Scientist: A tyrosine sits mid-site on a helix of our target, a DUF2508 family protein from unclassified Lachnospiraceae, with oily side chains and charges around it. What does a nanobody need there?

Target: MIFSSRGKKEQALPCFQNDVRAELTELKQRMNEAYARLDYTTDPMLIDSCIYEINATSLRYEYLLGQLKKL

Starting nanobody, our first baseline: DVQLVESGGGLVQAGGSLRLSCAASGFISRVLYMYWGRQAPGKGREWVSGIKVSSGKTAYASSVKGRFTISRDNAKNTLYLQMNNLKPEDTALYYCVKLALRLDEDGDDEIPYFYWGQGTQVTVSS

Predicted structure:
């Protein structure tokens, strides 16, 4: 049985993983929104802003994904 | 790892034309956005023109609109930049960039990844 009197505390580890997965989902949404803006953004500075946002967000996404896979 | 390789740069007189190409050293799946940037001596990088793959829409910096044309070869995702009526202020190192979705090492997740070229020099003499 995975639930013994001591085993109940192990459920806290899945809650931590869920918090990281929620942030990963939010980062994907941010990247998708920035990618969508490229359809109607024509100012070079705003294009650069979109590109930098995607790049920065993808680095954080990769970092957190790596942290999750260590567990 | 895959590298982007630009070609077609060189020395040209003002008013002249050049055609830049950007090829990958290998296959890149799931390309989402492709663009040309440039860097003039002593200046920062400047976005010049891009193509959003999902919509096919193109965009240009105001400084090059009407003179430069970005295009692609759909089969290989080769990127081109036709540069007409070149001016001395167009002198720069021109580089191509591709944003793609790349599988992580485990093959479980797609991660956005930027592929960068080393650049090709364009020098426009007056």
């Amino acid at each position: 049985m995975i639930f013994s009197s001591r085993g109940k505390k192990e459920q806290a580890l899945p809650c931590f993983q869920n918090d990281v997965r929620a942030e990963l989902t939010e980062l994907k949404q941010r990247m998708n929104e920035a990618y969508a803006r490229l359809d109607y953004t024509t100012d070079p500075m705003l294009i650069d802003s979109c590109i930098y946002e995607i790049n920065a967000t993808s680095l954080r996404y990769e970092y957190l994904l790596g942290q999750l896979k260590k567990l | 790892d895959v590298q982007l390789v630009e070609s077609g740069g060189g020395l040209v007189q003002a008013g002249g034309s050049l055609r830049l190409s950007c090829a990958a050293s290998g296959f890149i799946s799931r390309v989402l956005y492709m663009y040309w940037g440039r860097q003039a001596p002593g200046k920062g990088r400047e976005w010049v023109s891009g193509i959003k793959v999902s919509s096919g829409k193109t965009a240009y910096a105001s400084s090059v609109k009407g003179r430069f044309t970005i295009s692609r070869d759909n089969a290989k995702n080769t990127l081109y930049l036709q540069m007409n009526n070149l001016k001395p202020e167009d002198t720069a190192l021109y580089y191509c960039v591709k944003l793609a979705l790349r599988l992580d090492e485990d093959g479980d997740d797609e991660i956005p990844y930027f592929y960068w070229g080393q650049g090709t020099q364009v020098t426009v003499s007056s």

Colleague: That tyrosine is the target's Y35. At the start, the binder's L32 and K52 pack on it, F114 lies on the target's I51, I54 and N55, and acids in CDR3 face the target's K69. Everything here about structure and binding is inferred by computation; none of it has been observed in an experiment.

Scientist: Start with Y33F in CDR1 and P112L in CDR3. Relative to the baseline, would they be expected to raise or lower binding?

Colleague: Raise it, most likely, so this pair becomes the baseline. F33 keeps the target's L38 and I51 and adds I47. L112 keeps M31 but trades S58 for Y35 and I54, a greasier patch that plausibly suits leucine. The pose also shifts, and K52 now hydrogen-bonds to the backbone of D39 and T41, so the credit can't be divided.

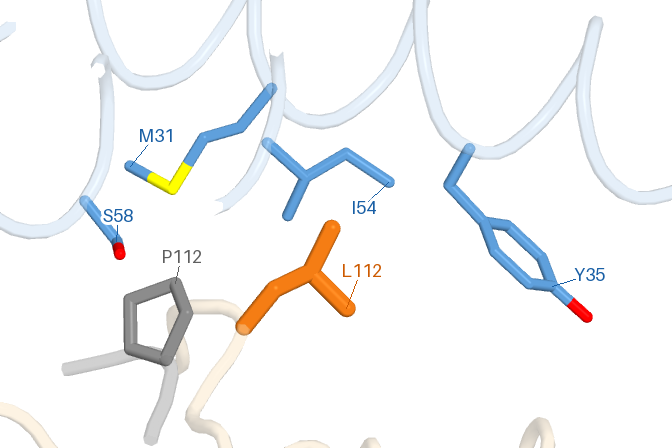
P112L, with the old side chain in gray, the new one in orange and the target's M31, Y35, I54 and S58 in blue. In every panel, a dashed line is a polar contact in that particular model; the discussion ignores those that don't recur across predictions.

Scientist: Next, S54N in CDR2 with F114V in CDR3. Is predicted binding diminished?

Colleague: No, it is about the same, and the baseline stays. S54 hydrogen-bonds to the target's D39, and N54 has no steady contact. V114 still packs on I51, I54 and N55. Valine is smaller but just as oily, which may be why the swap is tolerated.

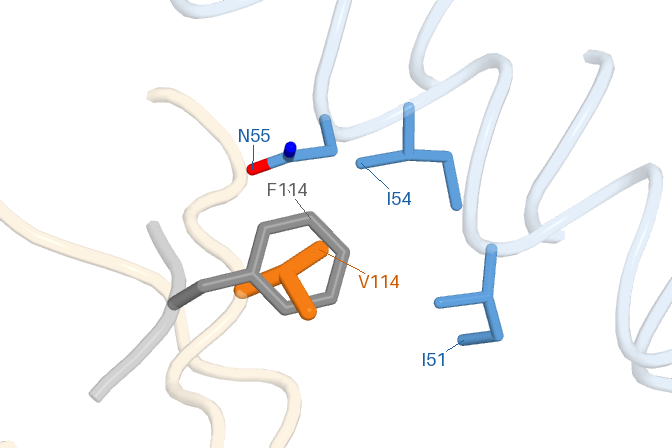
F114V beside the target's I51, I54 and N55.

Scientist: L32W in CDR1 and L112Y in CDR3: would you expect them to destabilise the complex?

Colleague: Yes, badly, according to the model; the baseline stays. L32 packs on the target's Y35, and L112 on M31, Y35 and I54. With both replaced by bulkier aromatics, the prediction no longer settles on a reliable placement. Size is a plausible culprit, but the step can't say at which position.

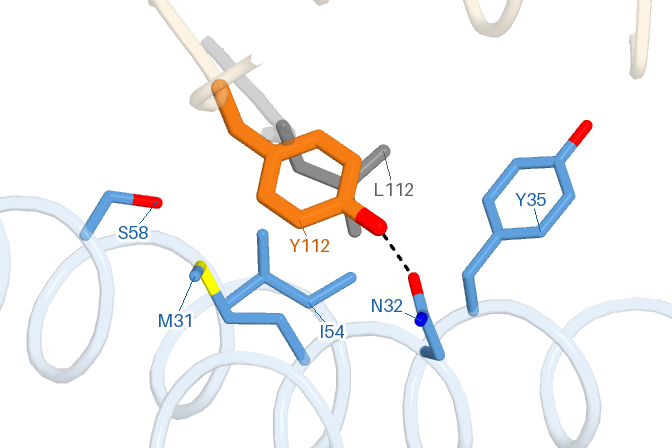
L112Y with the target's M31, N32, Y35, I54 and S58.

Scientist: Quick sanity check on F33Y, S54G, D106E and L112P together: gain, loss, or wash?

Colleague: A predicted loss, so the baseline stays. P112 goes back to M31 and S58, giving up Y35 and I54. Y33 drops I47, and G54 loses the hydrogen bond to D39. E106 does gain a salt bridge with the target's K69, but that doesn't rescue the set. Less oily contact may be the cost, though four substitutions are tangled here.

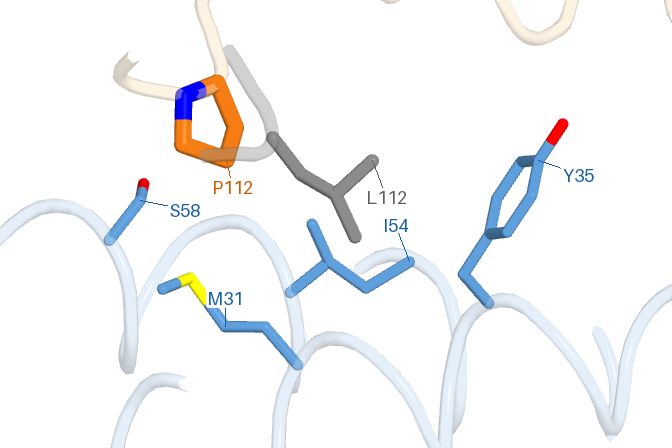
L112P with the target's M31, Y35, I54 and S58.

Scientist: Give a verdict on L32K plus F114Y: tighter, looser, or same binding?

Colleague: Much looser, by prediction, and the baseline stays. No dependable pose comes back, so there are no new contacts to read. L32 was on the target's Y35 and F114 on I51, I54 and N55. Lysine brings a charge and tyrosine a hydroxyl to places held by oily side chains, a plausible reason for the loss.

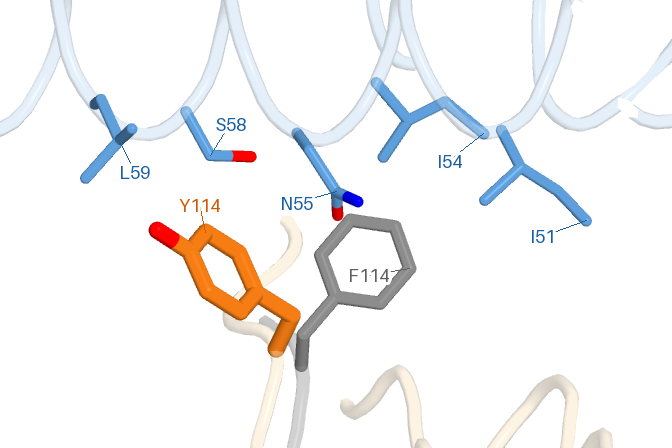
F114Y with the target's I51, I54, N55, S58 and L59.

Scientist: F33Y, S54V, D104G and F114Y: expected to raise or lower binding against the baseline?

Colleague: Lower it, most likely, and by a lot; the baseline stays. The pose is again unreliable. D104 in CDR3 had hydrogen-bonded to the target's Y61 and packed on Y61 and L65, and glycine has no side chain to do either. Tyrosine at 114 is also present in both of the last two steps, but never alone.

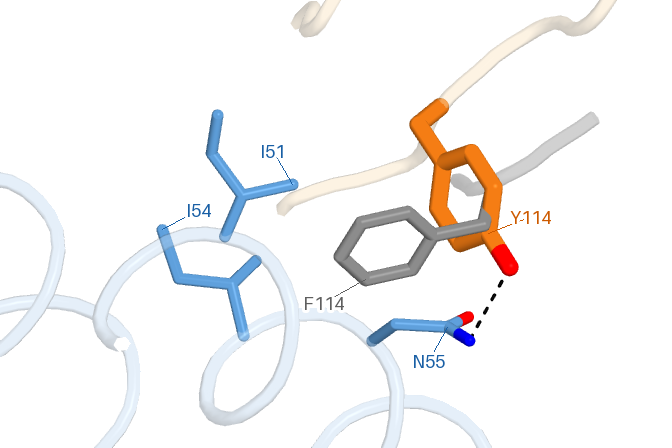
F114Y facing the target's I51, I54 and N55.

Scientist: Is predicted binding diminished with S54N, A59S, E105F and I111A?

Colleague: Yes, severely, with no trustworthy pose, so the baseline stays. I111 packs on the target's M31 and Y61, and alanine offers much less surface. E105 pairs with K69, though it also sits near the like-charged E62; phenylalanine can't form that salt bridge. Either loss could matter. A59 made only marginal contact.

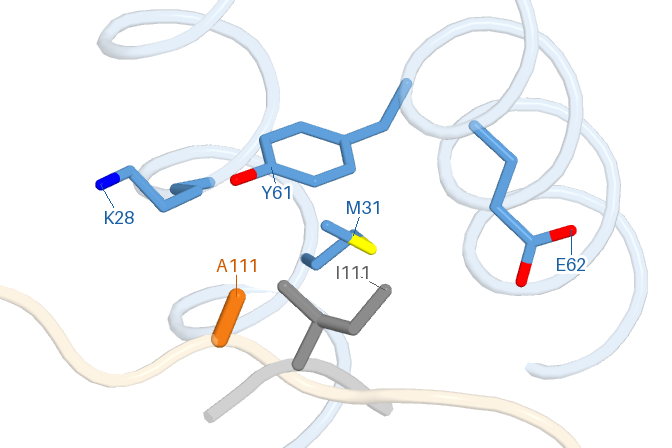
I111A with the target's K28, M31, Y61 and E62.

Scientist: L32I, Y35E, D106Y and L112F, with Y35 being the binder's own CDR1 tyrosine. Would they destabilise the complex?

Colleague: Yes, strongly, on the model's reading; the baseline stays. F112 keeps M31, Y35 and I54, and I32 still packs on the target's Y35. But E35 hardly reaches I51, where the binder's tyrosine had packed. A negative charge beside that oily residue is a plausible cost, not an isolated one.

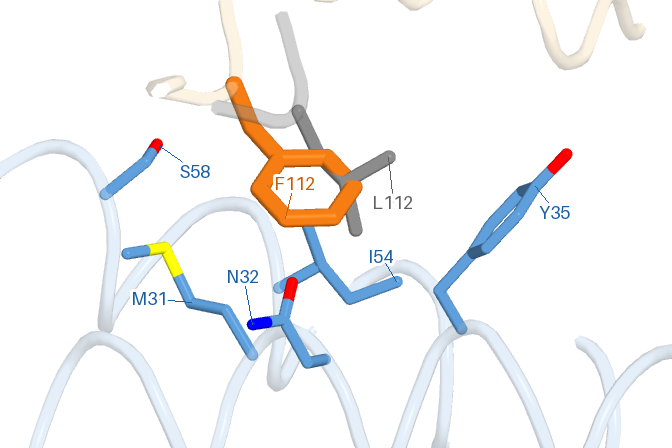
L112F with the target's M31, N32, Y35, I54 and S58.

Scientist: Quick check on L32W with E105S: gain, loss, or wash?

Colleague: Predicted loss; the baseline stays. W32 moves off the target's Y35 and onto D39. S105 gives up the salt bridge with K69, as an uncharged side chain must, and makes only slight contact there. Y113 gains a hydrogen bond to E62, which doesn't make up the difference.

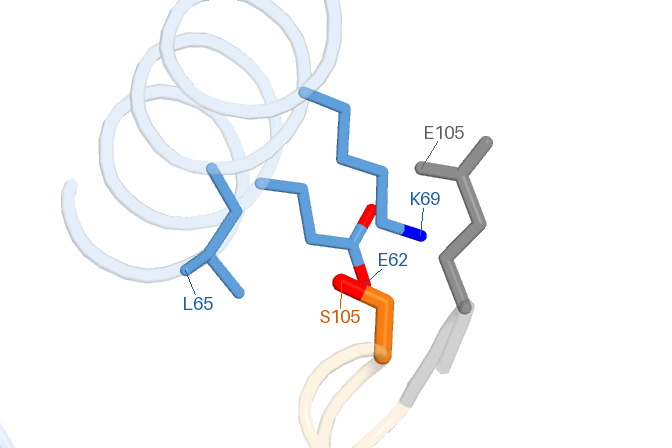
E105S with the target's E62, L65 and K69.

Scientist: Verdict on L32Y and D106A: tighter, looser, or same?

Colleague: Much looser, as computed, and the baseline stays. Yet Y32 still packs on the target's Y35, and A106 still packs on L65. The listed contacts don't explain the size of this drop.

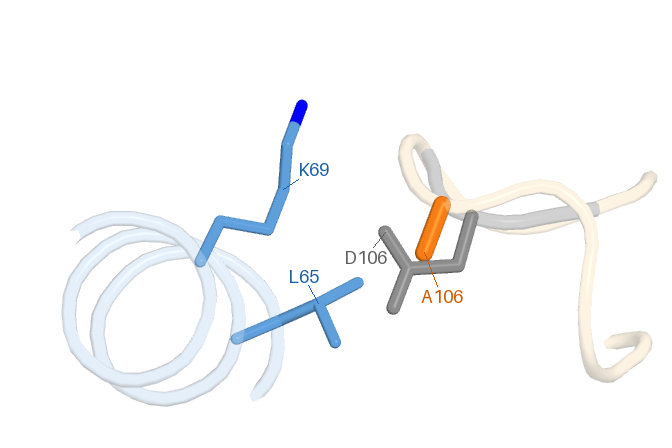
D106A with the target's L65 and K69.

Scientist: D109E and L112P, both in CDR3: would binding be expected to rise or fall against the baseline?

Colleague: Fall, most likely, so the baseline stays. E109 keeps the salt bridge with the target's K28 and adds a hydrogen bond to Y61. P112 again swaps Y35 and I54 for S58. As when proline last appeared here, the lost oily contact is a reasonable suspect.

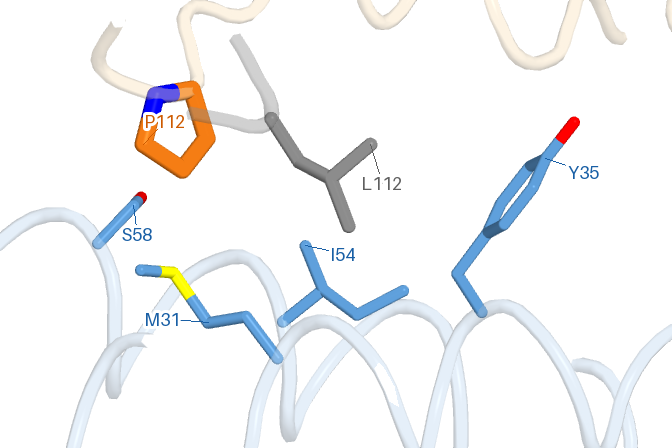
L112P beside the target's M31, Y35, I54 and S58.

Scientist: Is predicted binding diminished by L32Y with F114K?

Colleague: Yes, heavily; no firm pose emerges and the baseline stays. F114 had covered the target's I51, I54 and N55. Putting a lysine's charge against two isoleucines is likely unfavorable, though L32Y came along too.

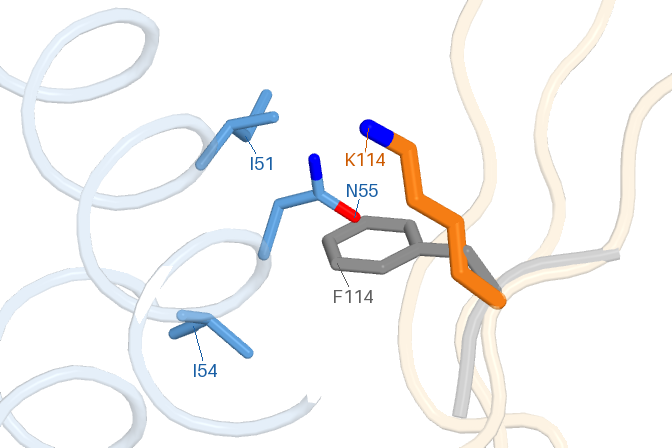
F114K, laid onto the earlier design's pose, with the target's I51, I54 and N55.

Scientist: F33I and I111H: would you expect them to destabilise the complex?

Colleague: Yes, by a large predicted margin, and the baseline stays. I33 leaves the target's L38, I47 and I51 and touches only Y35. H111 trades M31 for E62, with a hydrogen bond. Losing oily contact at both positions probably outweighs that one polar gain.

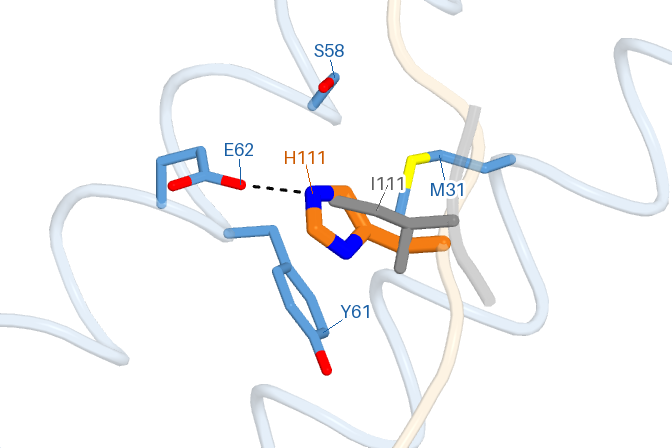
I111H with the target's M31, S58, Y61 and E62.

Scientist: I111T and F114W: gain, loss, or wash?

Colleague: A large predicted loss, without a reliable pose; the baseline stays. Threonine is more polar than the isoleucine that packed on M31 and Y61. Tryptophan is bulkier than the phenylalanine on I51, I54 and N55. Either mismatch could contribute.

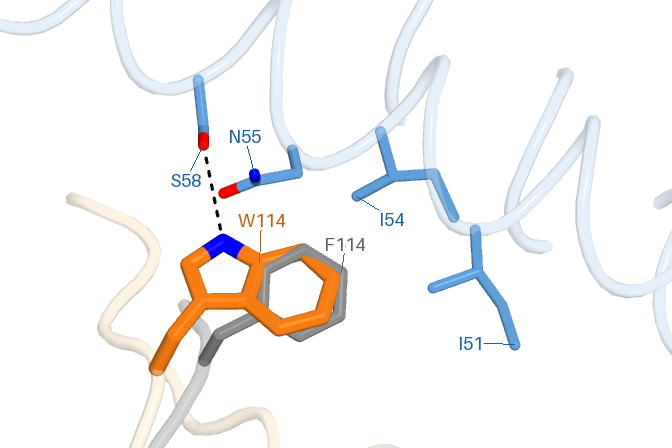
F114W with the target's I51, I54, N55 and S58.

Scientist: Verdict on F33Y, the binder's Y35H, D108E and F114V: tighter, looser, or same?

Colleague: Tighter, by prediction, so these four join the baseline. V114 keeps I51, I54 and N55. Y33 drops I47 but holds L38 and I51, and H35 only grazes D48 and I51. E108, like D108, has no steady contact. Elsewhere, D106 gains a salt bridge with K69, and the framework's W116 packs on I51 and Y52. The contacts don't show which substitution helps.

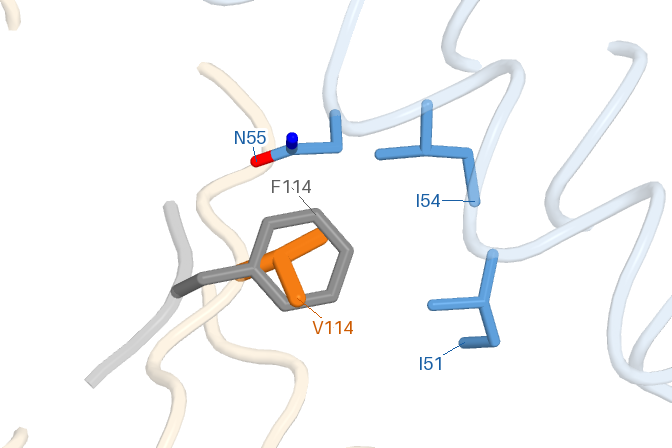
F114V with the target's I51, I54 and N55.

Scientist: I28V in CDR1 and S54N in CDR2: expected to raise or lower binding against this baseline?

Colleague: Raise it, most likely, and the pair is carried forward. The contacts offer little reason: position 28 touches nothing steadily before or after, and N54 just grazes the target's Y35.

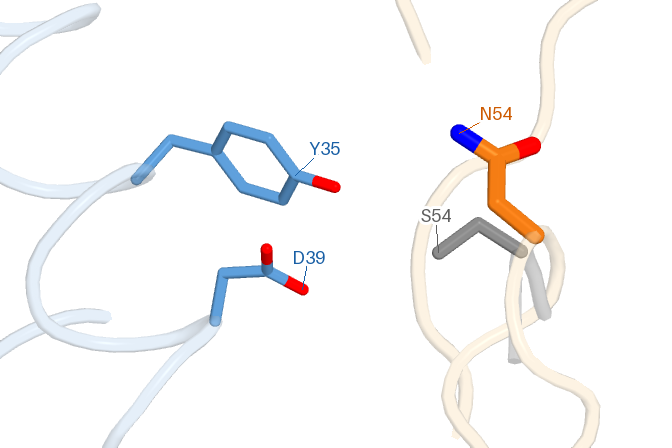
S54N with the target's Y35 and D39.

Scientist: Is predicted binding diminished by H35Y with I111L?

Colleague: Yes, greatly; the baseline stays. Oddly, the binder's Y35 packs on I51 again, and L111 keeps K28, M31 and Y61. The losses are elsewhere: K52's hydrogen bond to the backbone of T41, and W116's packing on I51. Those are clues, not a full explanation.

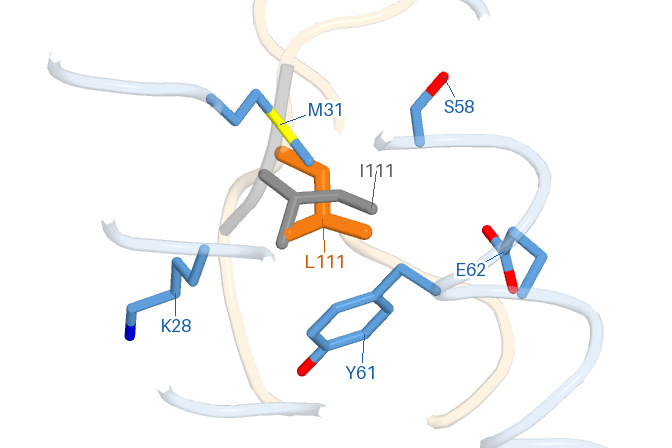
I111L with the target's K28, M31, S58, Y61 and E62.

Scientist: K52L in CDR2 and E105K in CDR3: would they destabilise the complex?

Colleague: Yes, the model expects so, and the baseline stays. L52 still packs on the target's D39 but loses both hydrogen bonds to the backbone of D39 and T41, which a leucine side chain can't make. K105 still packs on E62. The lost hydrogen bonds are the likelier cost, though the pair isn't separated.

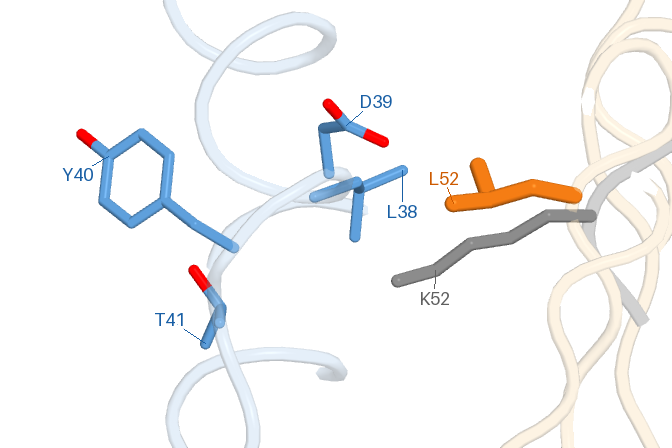
K52L with the target's L38, D39, Y40 and T41.

Scientist: V97Y and L112I, both in CDR3: gain, loss, or wash?

Colleague: A large predicted loss; the baseline stays. I112 keeps M31 and Y35, and Y97 grazes I51 just as V97 did. Y33 loses I47 and K52 loses T41, but those changes hardly account for so big a drop.

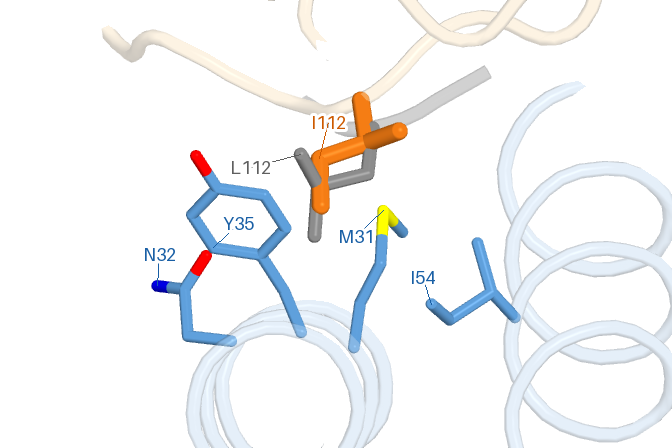
L112I with the target's M31, N32, Y35 and I54.

Scientist: So which design stands at the end?

Colleague: The baseline from I28V and S54N, predicted to bind far better than the start, with a confident modelled interface.

Final nanobody: DVQLVESGGGLVQAGGSLRLSCAASGFVSRVLYMHWGRQAPGKGREWVSGIKVNSGKTAYASSVKGRFTISRDNAKNTLYLQMNNLKPEDTALYYCVKLALRLDEDGEDEILYVYWGQGTQVTVSS

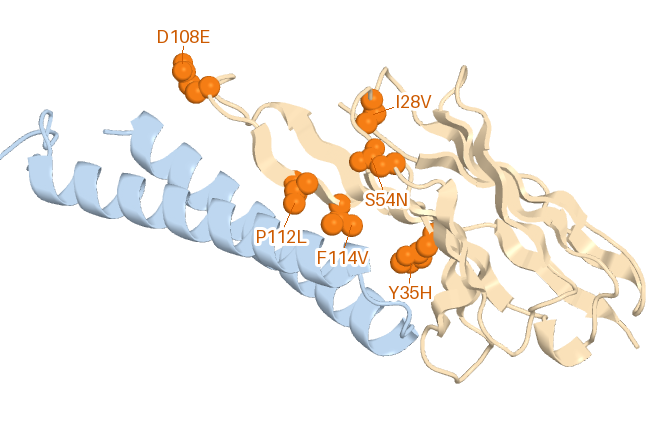
The whole final complex, target pale blue and binder pale orange, with the side chains that differ from the start as orange spheres.

Scientist: What does this target want from a binder, then?

Colleague: The predictions favor an oily core with charges around it. Over the target's M31 and Y35, leucine at 112 looks best: both steps back to proline fell, as did those with tyrosine, phenylalanine or isoleucine. Over I51 and I54, position 114 accepts phenylalanine or valine; avoid tyrosine, tryptophan and lysine. Keep isoleucine at 111, leucine at 32, and an aromatic, phenylalanine or tyrosine, at 33.

Around that core, keep K52 for the backbone of D39 and T41, and acids at 104, 106 and 109 for Y61, K69 and K28. E105 is less clear: it sits near the target's acidic E62, yet every step replacing it fell. At the binder's position 35, histidine came with a gain and glutamate with a large loss. Most of these substitutions were tried in company, so treat each as a lean, not a rule.